Mutating a nanobody against a bacterial RapZ C-terminal domain-containing protein

The target was a bacterial RapZ C-terminal domain-containing protein, or possibly one domain of it: MGSLEQLNVVVFSFGFKYGTPVDVNYVIDVRFLPNPYWVDELREKTGLDAEVADYVVSSQEGQRTVAQLQDFFRFIIGQNIAAEKKTVRIGIGCTGGRHRSVAVVEKIAACLLTESVGVSVFHRDIKKDSLKETV

The starting binder was a nanobody (VHH): EVQLLESGGGEVQPGGSLRLSCAASGFTISDYTTSWYRQAPGKQREWVSHILRSGSIDYAESVKGRFTISRDNAKNTLYLQMSSLRAEDTAVYYCARIGDGDDPSGLVWGQGTLVTVKP

This is the structural model for those sequences.
Amino acid sequence: MGSLEQLNVVVFSFGFKYGTPVDVNYVIDVRFLPNPYWVDELREKTGLDAEVADYVVSSQEGQRTVAQLQDFFRFIIGQNIAAEKKTVRIGIGCTGGRHRSVAVVEKIAACLLTESVGVSVFHRDIKKDSLKETV
Amino acid sequence: EVQLLESGGGEVQPGGSLRLSCAASGFTISDYTTSWYRQAPGKQREWVSHILRSGSIDYAESVKGRFTISRDNAKNTLYLQMSSLRAEDTAVYYCARIGDGDDPSGLVWGQGTLVTVKP
């Protein structure tokens, strides 16, 4: 039986080169993570592909980043429930919005579901031209 | 209509095994992160395991090494193979699909299947 959600969380990826989102509570820049664009086999793939996701989130820095963000957003979710907020929108950005931000969103969002929290994801810029992605 | 239907629960002795199934309809299971949760009597629903769209798998520490999550894309079904079951694994087990798009109301839960591990 489904539970009544007290808070709805939207986690989404974006590319900074296509503009920083404005209707968002948090923006996290993950451009410091390893960039798959410079790896020939990964360039044309996205953060939804296992090889790209591994390259980003299984790296030492990727693992640390995901752990810190999960802890932080679990805390934030608790505070927003206590404050009786209905929605939190979290944007994760990298340069092109195809690789790093996508992989991080998928990993982060998967662990935020609870009986009181609904979670959804989308990837704003994932279908844009990957050949022009930089740092 | 997007729906999830769990099955495979039942009574089992400590140390026993069960395989839970979660049949998905109205969407392609490999296109979404899907998860198993459980709710023991008097407790909050807790995360057990998930498979991301990428295929990446994680487990709660309490079940790591004993439970295996998998999916069969041809059958559009998520599985949880449970072994070395303990009394504390007694719970209603739910599968869930993460919401899609800008609307969190797209989150989907199944109805649950009861697993009872006899003392």

The site combined a target helix, including E106, A110 and L113, with a target strand running through V119, S120, V121 and F122. In the starting model, the nanobody's CDR2 lay against the helix, its CDR3 formed backbone hydrogen bonds with the strand, and its framework reached target M1, L113 and E115. Residues are numbered sequentially along each chain, not by an antibody scheme.

None of these nanobodies was made or assayed; all structures and binding effects were computed. Each candidate carried one mutation and was compared with its parent, the best design up to that point.

1. L52->F, in CDR2, was predicted to be severely damaging. The leucine had rested against K107 on the target helix, and with phenylalanine the nanobody could no longer be placed reliably. An aromatic ring is larger and more rigid than a leucine side chain, so it may not have fitted between CDR2 and the helix. The starting design remained the parent.

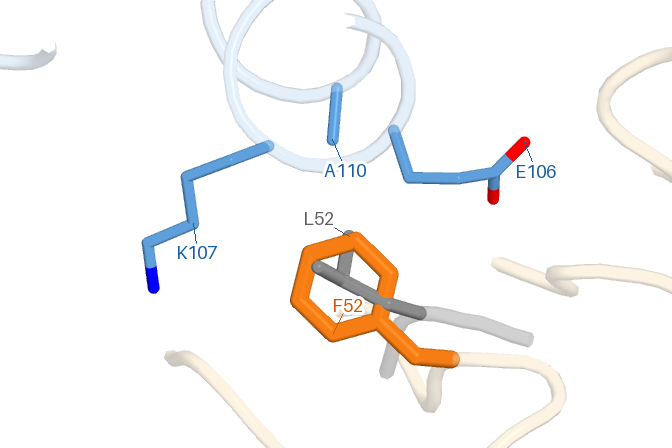
L52->F is shown with the old side chain in gray, the new one in orange, and target E106, K107 and A110 in blue. Dashes in these pictures mark polar contacts in a single prediction; a bond that most other predictions lack is treated as absent in the text.

2. L107->I, in CDR3, made predicted binding much weaker. Binder L107 had made a hydrophobic contact with target L113, whereas the candidate had no trustworthy bound position. Isoleucine is the same size as leucine but branches closer to the backbone. The result suggested that side-chain shape mattered here, either for reaching the helix or for the conformation of the loop, and the leucine was kept.

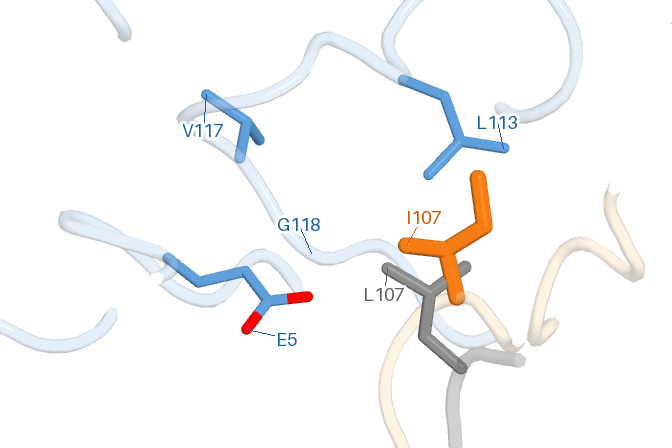
L107->I is laid onto the parent's pose, near target E5, L113, V117 and G118.

3. With R53->Y, in CDR2, predicted affinity fell sharply. The arginine had touched target L48 and E106 and formed a salt bridge with the latter. Tyrosine offers surface for packing, but lacks both the positive charge and the flexible reach of arginine. No dependable complex emerged, so the loss of charge could not be separated from the change of shape. The mutation was dropped.

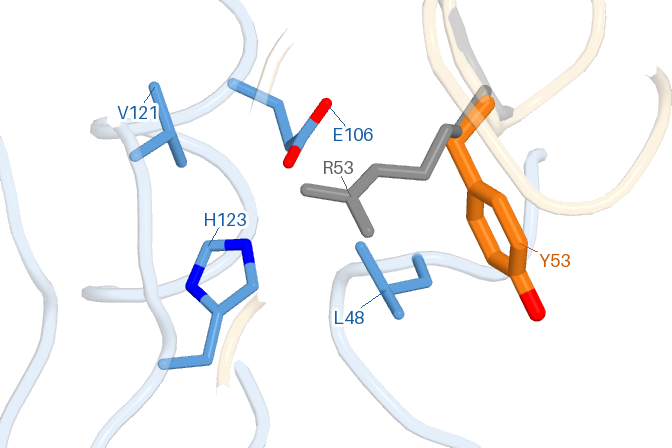
R53->Y is shown with target L48, E106, V121 and H123.

4. I98->F, in CDR3, was expected to give a far weaker binder. The isoleucine had sat against target A109 and V119, where helix and strand run side by side. Phenylalanine preserved the hydrophobic character, yet the model found no convincing way to dock the candidate. The space was probably too tight for the ring, and the parent stayed as it was.

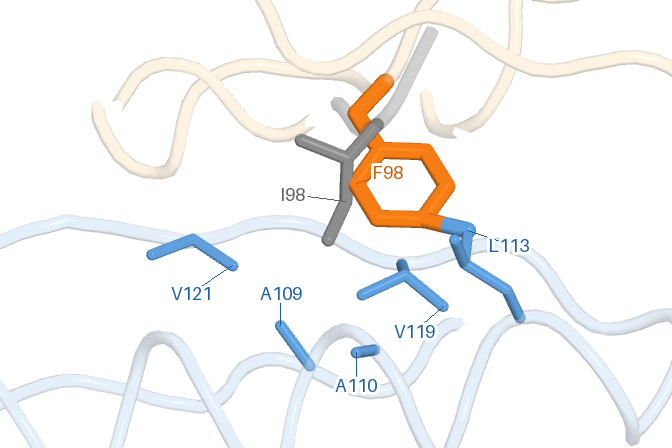
I98->F is shown among target A109, A110, L113, V119 and V121.

5. After G99->Y, in CDR3, the modelled interaction got much weaker. The glycine had hydrogen-bonded, backbone to backbone, with target V119 and V121, and the tyrosine candidate had no well-defined binding mode. Glycine permits a close approach and backbone angles that other residues disfavor, so a large side chain plausibly obstructed the pairing. Glycine was retained.

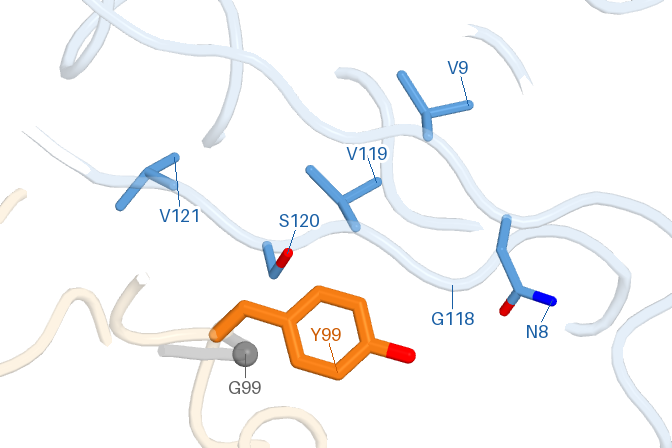
G99->Y is overlaid on the parent's pose, beside target N8, V9 and G118 through V121.

6. D100->S, in CDR3, was predicted to be advantageous. Aspartate had only grazed target S120 and V121, and serine did the same, so the local contacts did not explain the gain. New packing appeared elsewhere, between binder W47 and target C111 and between binder L52 and target E106. One possibility was that a small, neutral side chain was easier to accommodate beside the paired backbones than a charged one. This candidate became the parent.

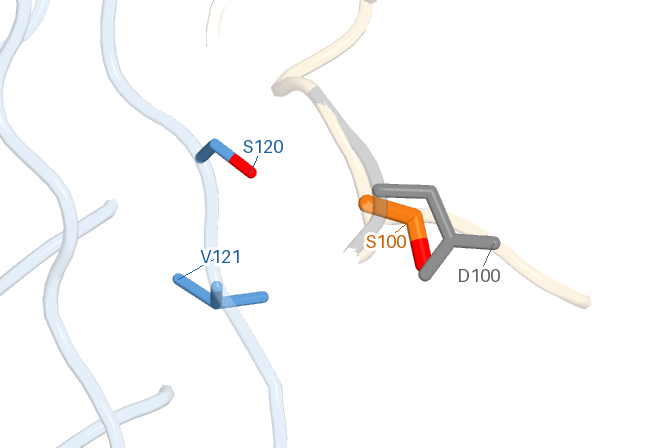
D100->S is shown next to target S120 and V121.

7. S100->G, at the same CDR3 position, caused a large fall in predicted affinity. Although the serine had made only glancing contact with target S120 and V121, its removal left the nanobody without a reliable placement. The mutation created a run of glycines from binder position 99 to 101, which may have made the strand-pairing segment too flexible. Serine, uncharged but more restrained than glycine, was carried forward.

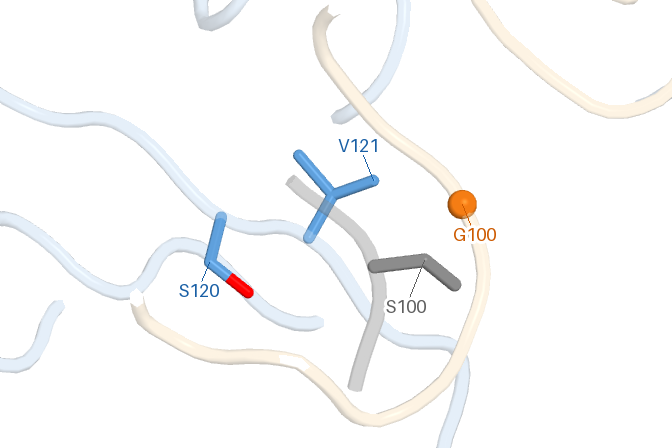
S100->G is laid onto the parent's pose, with target S120 and V121.

8. S54->F, in CDR2, was predicted to be tolerated, with binding about unchanged. The serine had brushed target L48, D49, A50 and A53, while the ring settled against target A53 and E106, and the nanobody shifted. Binder W47 and L52 gained packing with target T114 and A110, respectively, and binder P104 gained a backbone hydrogen bond to target N8. In exchange, binder Y37, R45 and W47 lost their respective contacts with target L113, E115 and C111. The gains and losses apparently cancelled, and the mutation was not kept.

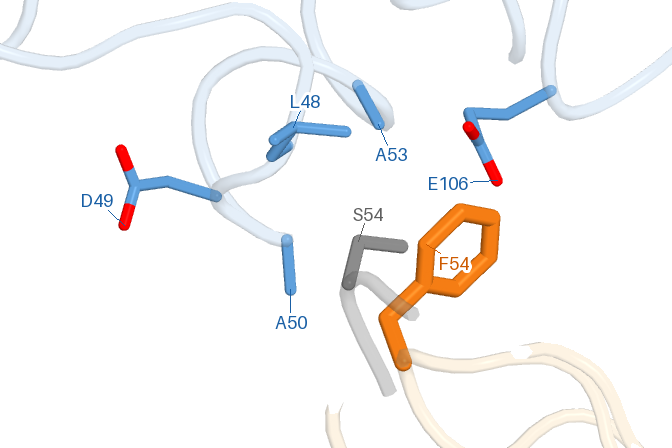
S54->F is shown with target L48, D49, A50, A53 and E106.

9. D103->Y, in CDR3, left predicted binding about the same. Both side chains lay just at the margin of target S120, which suggested a position with room for quite different chemistry. Binder I98 picked up a contact with target L113, and binder D102 a backbone hydrogen bond to target R89, but these brought no clear overall benefit. The parent kept its aspartate.

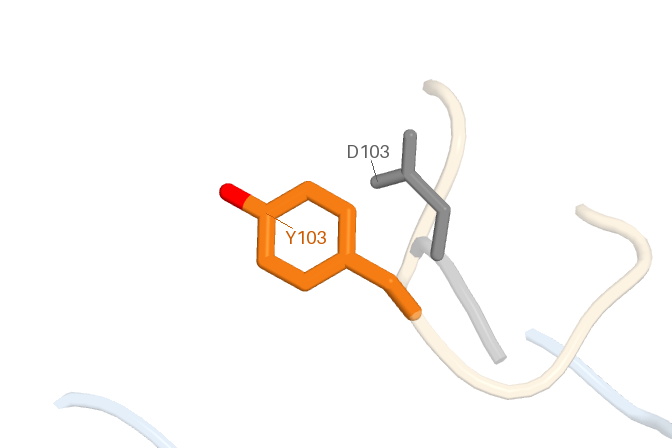
D103->Y is shown with no target residue close enough to be drawn.

10. I98->F, now made in the parent carrying S100, was predicted to be highly damaging. In this parent the isoleucine had nestled against target A110, V119, S120 and V121, and the phenylalanine candidate again yielded no credible complex. The same result in both backgrounds supported the inference that the junction of helix and strand suited a compact aliphatic side chain better than a ring. Isoleucine stayed.

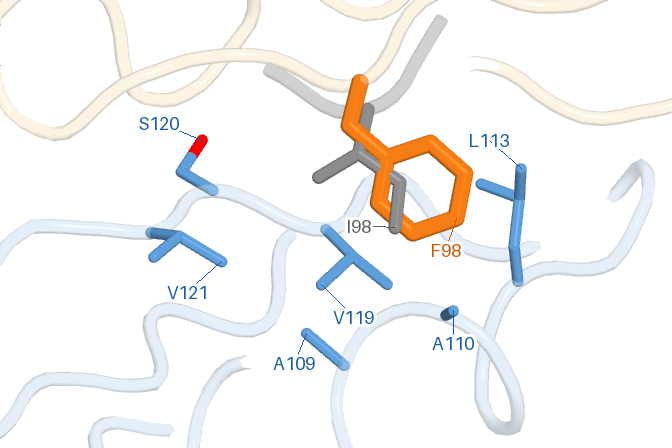
I98->F is shown with target A109, A110, L113 and V119 through V121.

11. With G101->E, in CDR3, predicted binding was weaker. The glycine backbone had hydrogen-bonded to target S120 and to the backbone of target V121. Glutamate gave up those bonds and leaned on target F122 instead. Its neighbors suffered too: binder D102 lost its salt bridge with target R89 and its contact with target F122, and binder P104 left target N8. The added side chain seemed to have displaced this stretch of the loop, and the mutation was discarded.

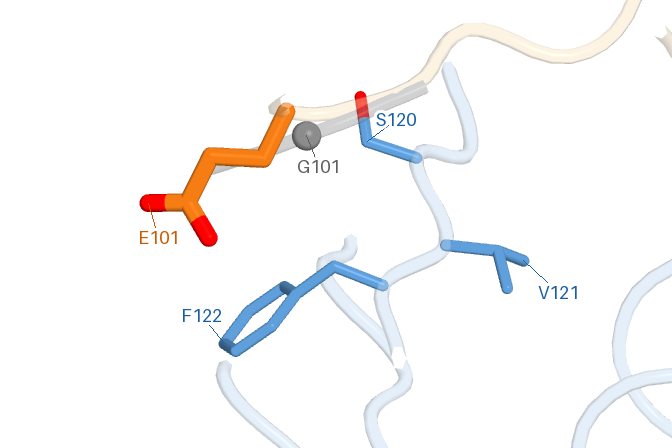
G101->E is shown beside target S120, V121 and F122.

12. With I57->T, in CDR2, predicted affinity rose. Neither residue made a steady contact with the target, but the nanobody moved to a different pose. Binder Q44, R45 and W47 gained packing against target G2, L4 and L113, respectively, while binder Y37, R45 and W47 lost it against target L113, E115 and C111. Threonine keeps the branching of isoleucine but is smaller and more polar. Its effect was presumably indirect, and the contacts did not reveal why the framework resettled. This candidate, carrying both T57 and S100, became the parent.

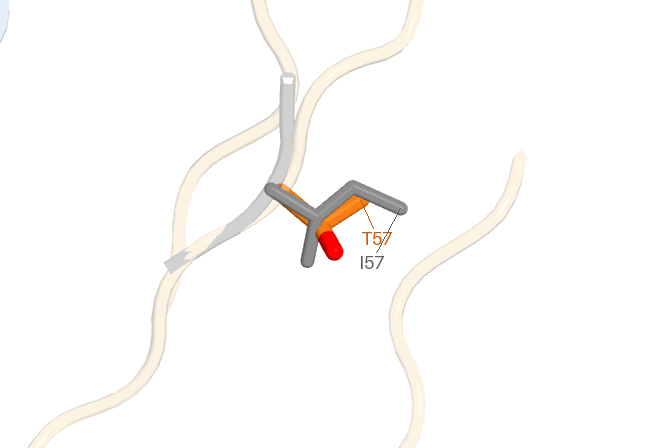
I57->T is shown with the old binder laid onto the new pose and no target residue near enough to be drawn.

13. S54->F, this time in the parent carrying T57, was expected to give a weaker binder. Here the serine had no lasting contact with the target. The ring reached target L48, D49, A50 and A53, and binder D103 added a backbone hydrogen bond to target S120, so the contacts did not account for the decline. A mutation that was neutral in one parent was thus unfavorable in another, despite the extra packing. Serine was kept.

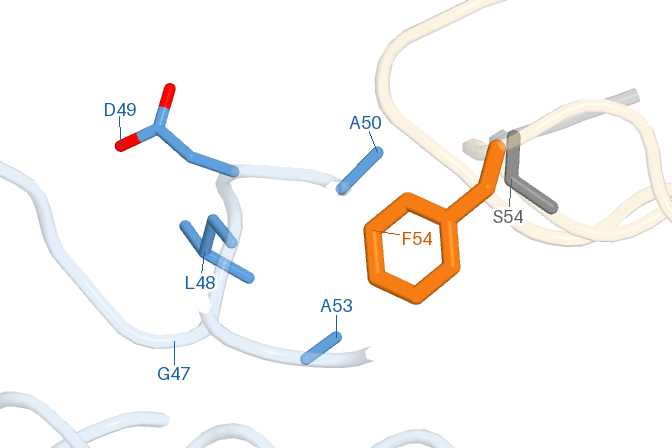
S54->F is shown near target G47, L48, D49, A50 and A53.

14. G101->P, in CDR3, made the modelled interaction far weaker. The glycine had paired with the backbone of target V121, and the proline candidate could not be docked with any confidence. Proline has no amide hydrogen to donate and sharply restricts backbone angles. Together with the glutamate result, this suggested that the position needed an unencumbered backbone to lie along the target strand. The parent was unchanged.

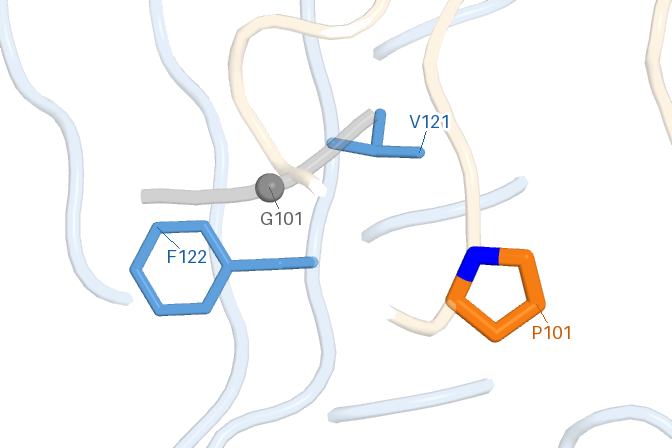
G101->P is overlaid on the parent's pose, next to target V121 and F122.

15. After L52->E, in CDR2, predicted binding was much weaker. In this parent the leucine had lain against target A110, whereas glutamate turned to target K107 and formed a salt bridge as the pose shifted. Binder R53 regained its salt bridge with target E106, binder Y37 its contact with target L113, and binder G101 its hydrogen bond to target S120. However, binder Q44, R45 and W47 came away from target G2, L4 and L113. Surface charge pairs compete with water, and these apparently could not make up for the lost packing. Leucine was retained.

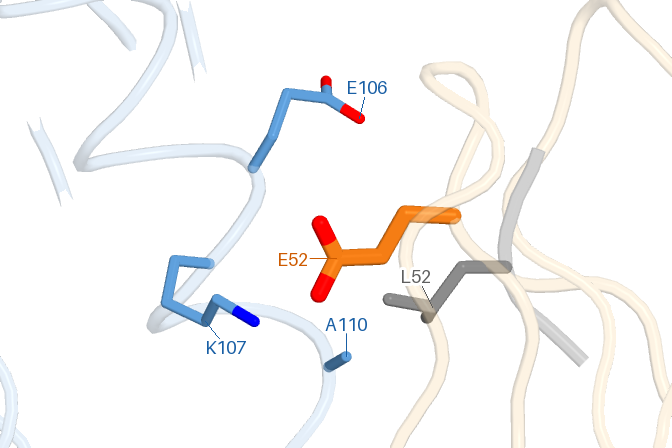
L52->E is shown with target E106, K107 and A110.

16. D102->E, in CDR3, was predicted to be damaging. Glutamate preserved the backbone hydrogen bond to target R89 and the contact with target F122, but lost the salt bridge that aspartate had made with that arginine. Farther away, binder Q44 and W109 lost touch with target G2 and L4, although binder R53 gained a salt bridge with target E106 and binder I98 reached target A109. Since the charge was the same, the extra methylene probably put the carboxylate out of position. The mutation was not carried forward.

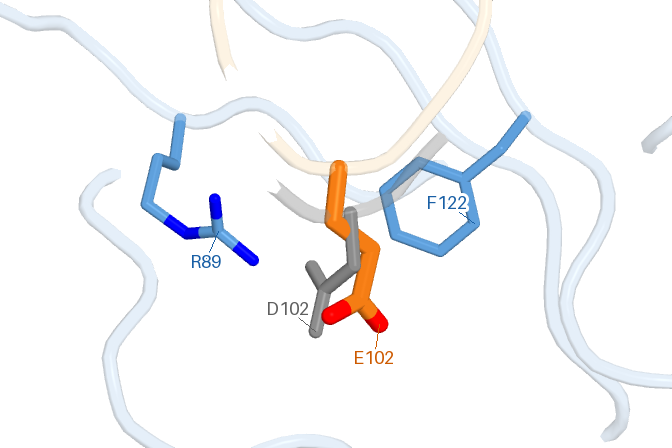
D102->E is shown beside target R89 and F122.

The best design overall was candidate 12, which combined D100->S with I57->T: EVQLLESGGGEVQPGGSLRLSCAASGFTISDYTTSWYRQAPGKQREWVSHILRSGSTDYAESVKGRFTISRDNAKNTLYLQMSSLRAEDTAVYYCARIGSGDDPSGLVWGQGTLVTVKP

Its predicted binding was much stronger than that of the starting nanobody, although the interface was modelled with only moderate confidence.

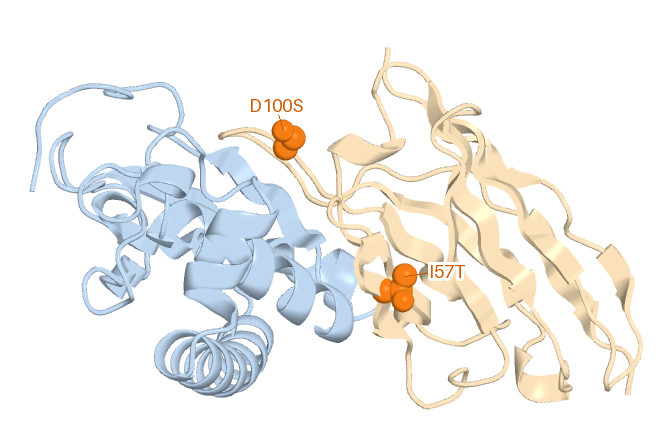
The whole final complex is shown with the target in pale blue, the binder in pale orange, and the side chains from I57->T and D100->S as orange spheres.

Along the target strand, the predictions favored a CDR3 that bound through its backbone. Binder G99 paired with target V119 and V121, and binder G101 with target V121, and every replacement tried at these glycines lowered predicted affinity. Beside them, the models preferred a compact aliphatic side chain at binder position 98, against target V119 and V121, and the short acidic side chain of binder D102, against target R89 and F122.

On the target helix, the predictions favored leucine at binder positions 52 and 107, facing target A110 and L113. Binder H50 and W47 added to that packing, while binder Y37, R45 and W109 gathered around target L4, although none of these was mutated. Arginine was preferred to tyrosine at binder position 53, which in the final model touched target L48 without a salt bridge.

Both predicted gains came from small, neutral, polar residues at positions with little or no direct contact, binder T57 and S100. The predictions argued against aromatic rings at binder positions 52, 53, 98 and 99, glutamate at 52 or 101, proline at 101 and glycine at 100, and they showed no benefit from a ring at 54 or 103. Even the conservative mutations L107->I and D102->E were disfavored, so at these contact positions the models appeared to favor a particular side-chain shape and length as well as a particular chemistry.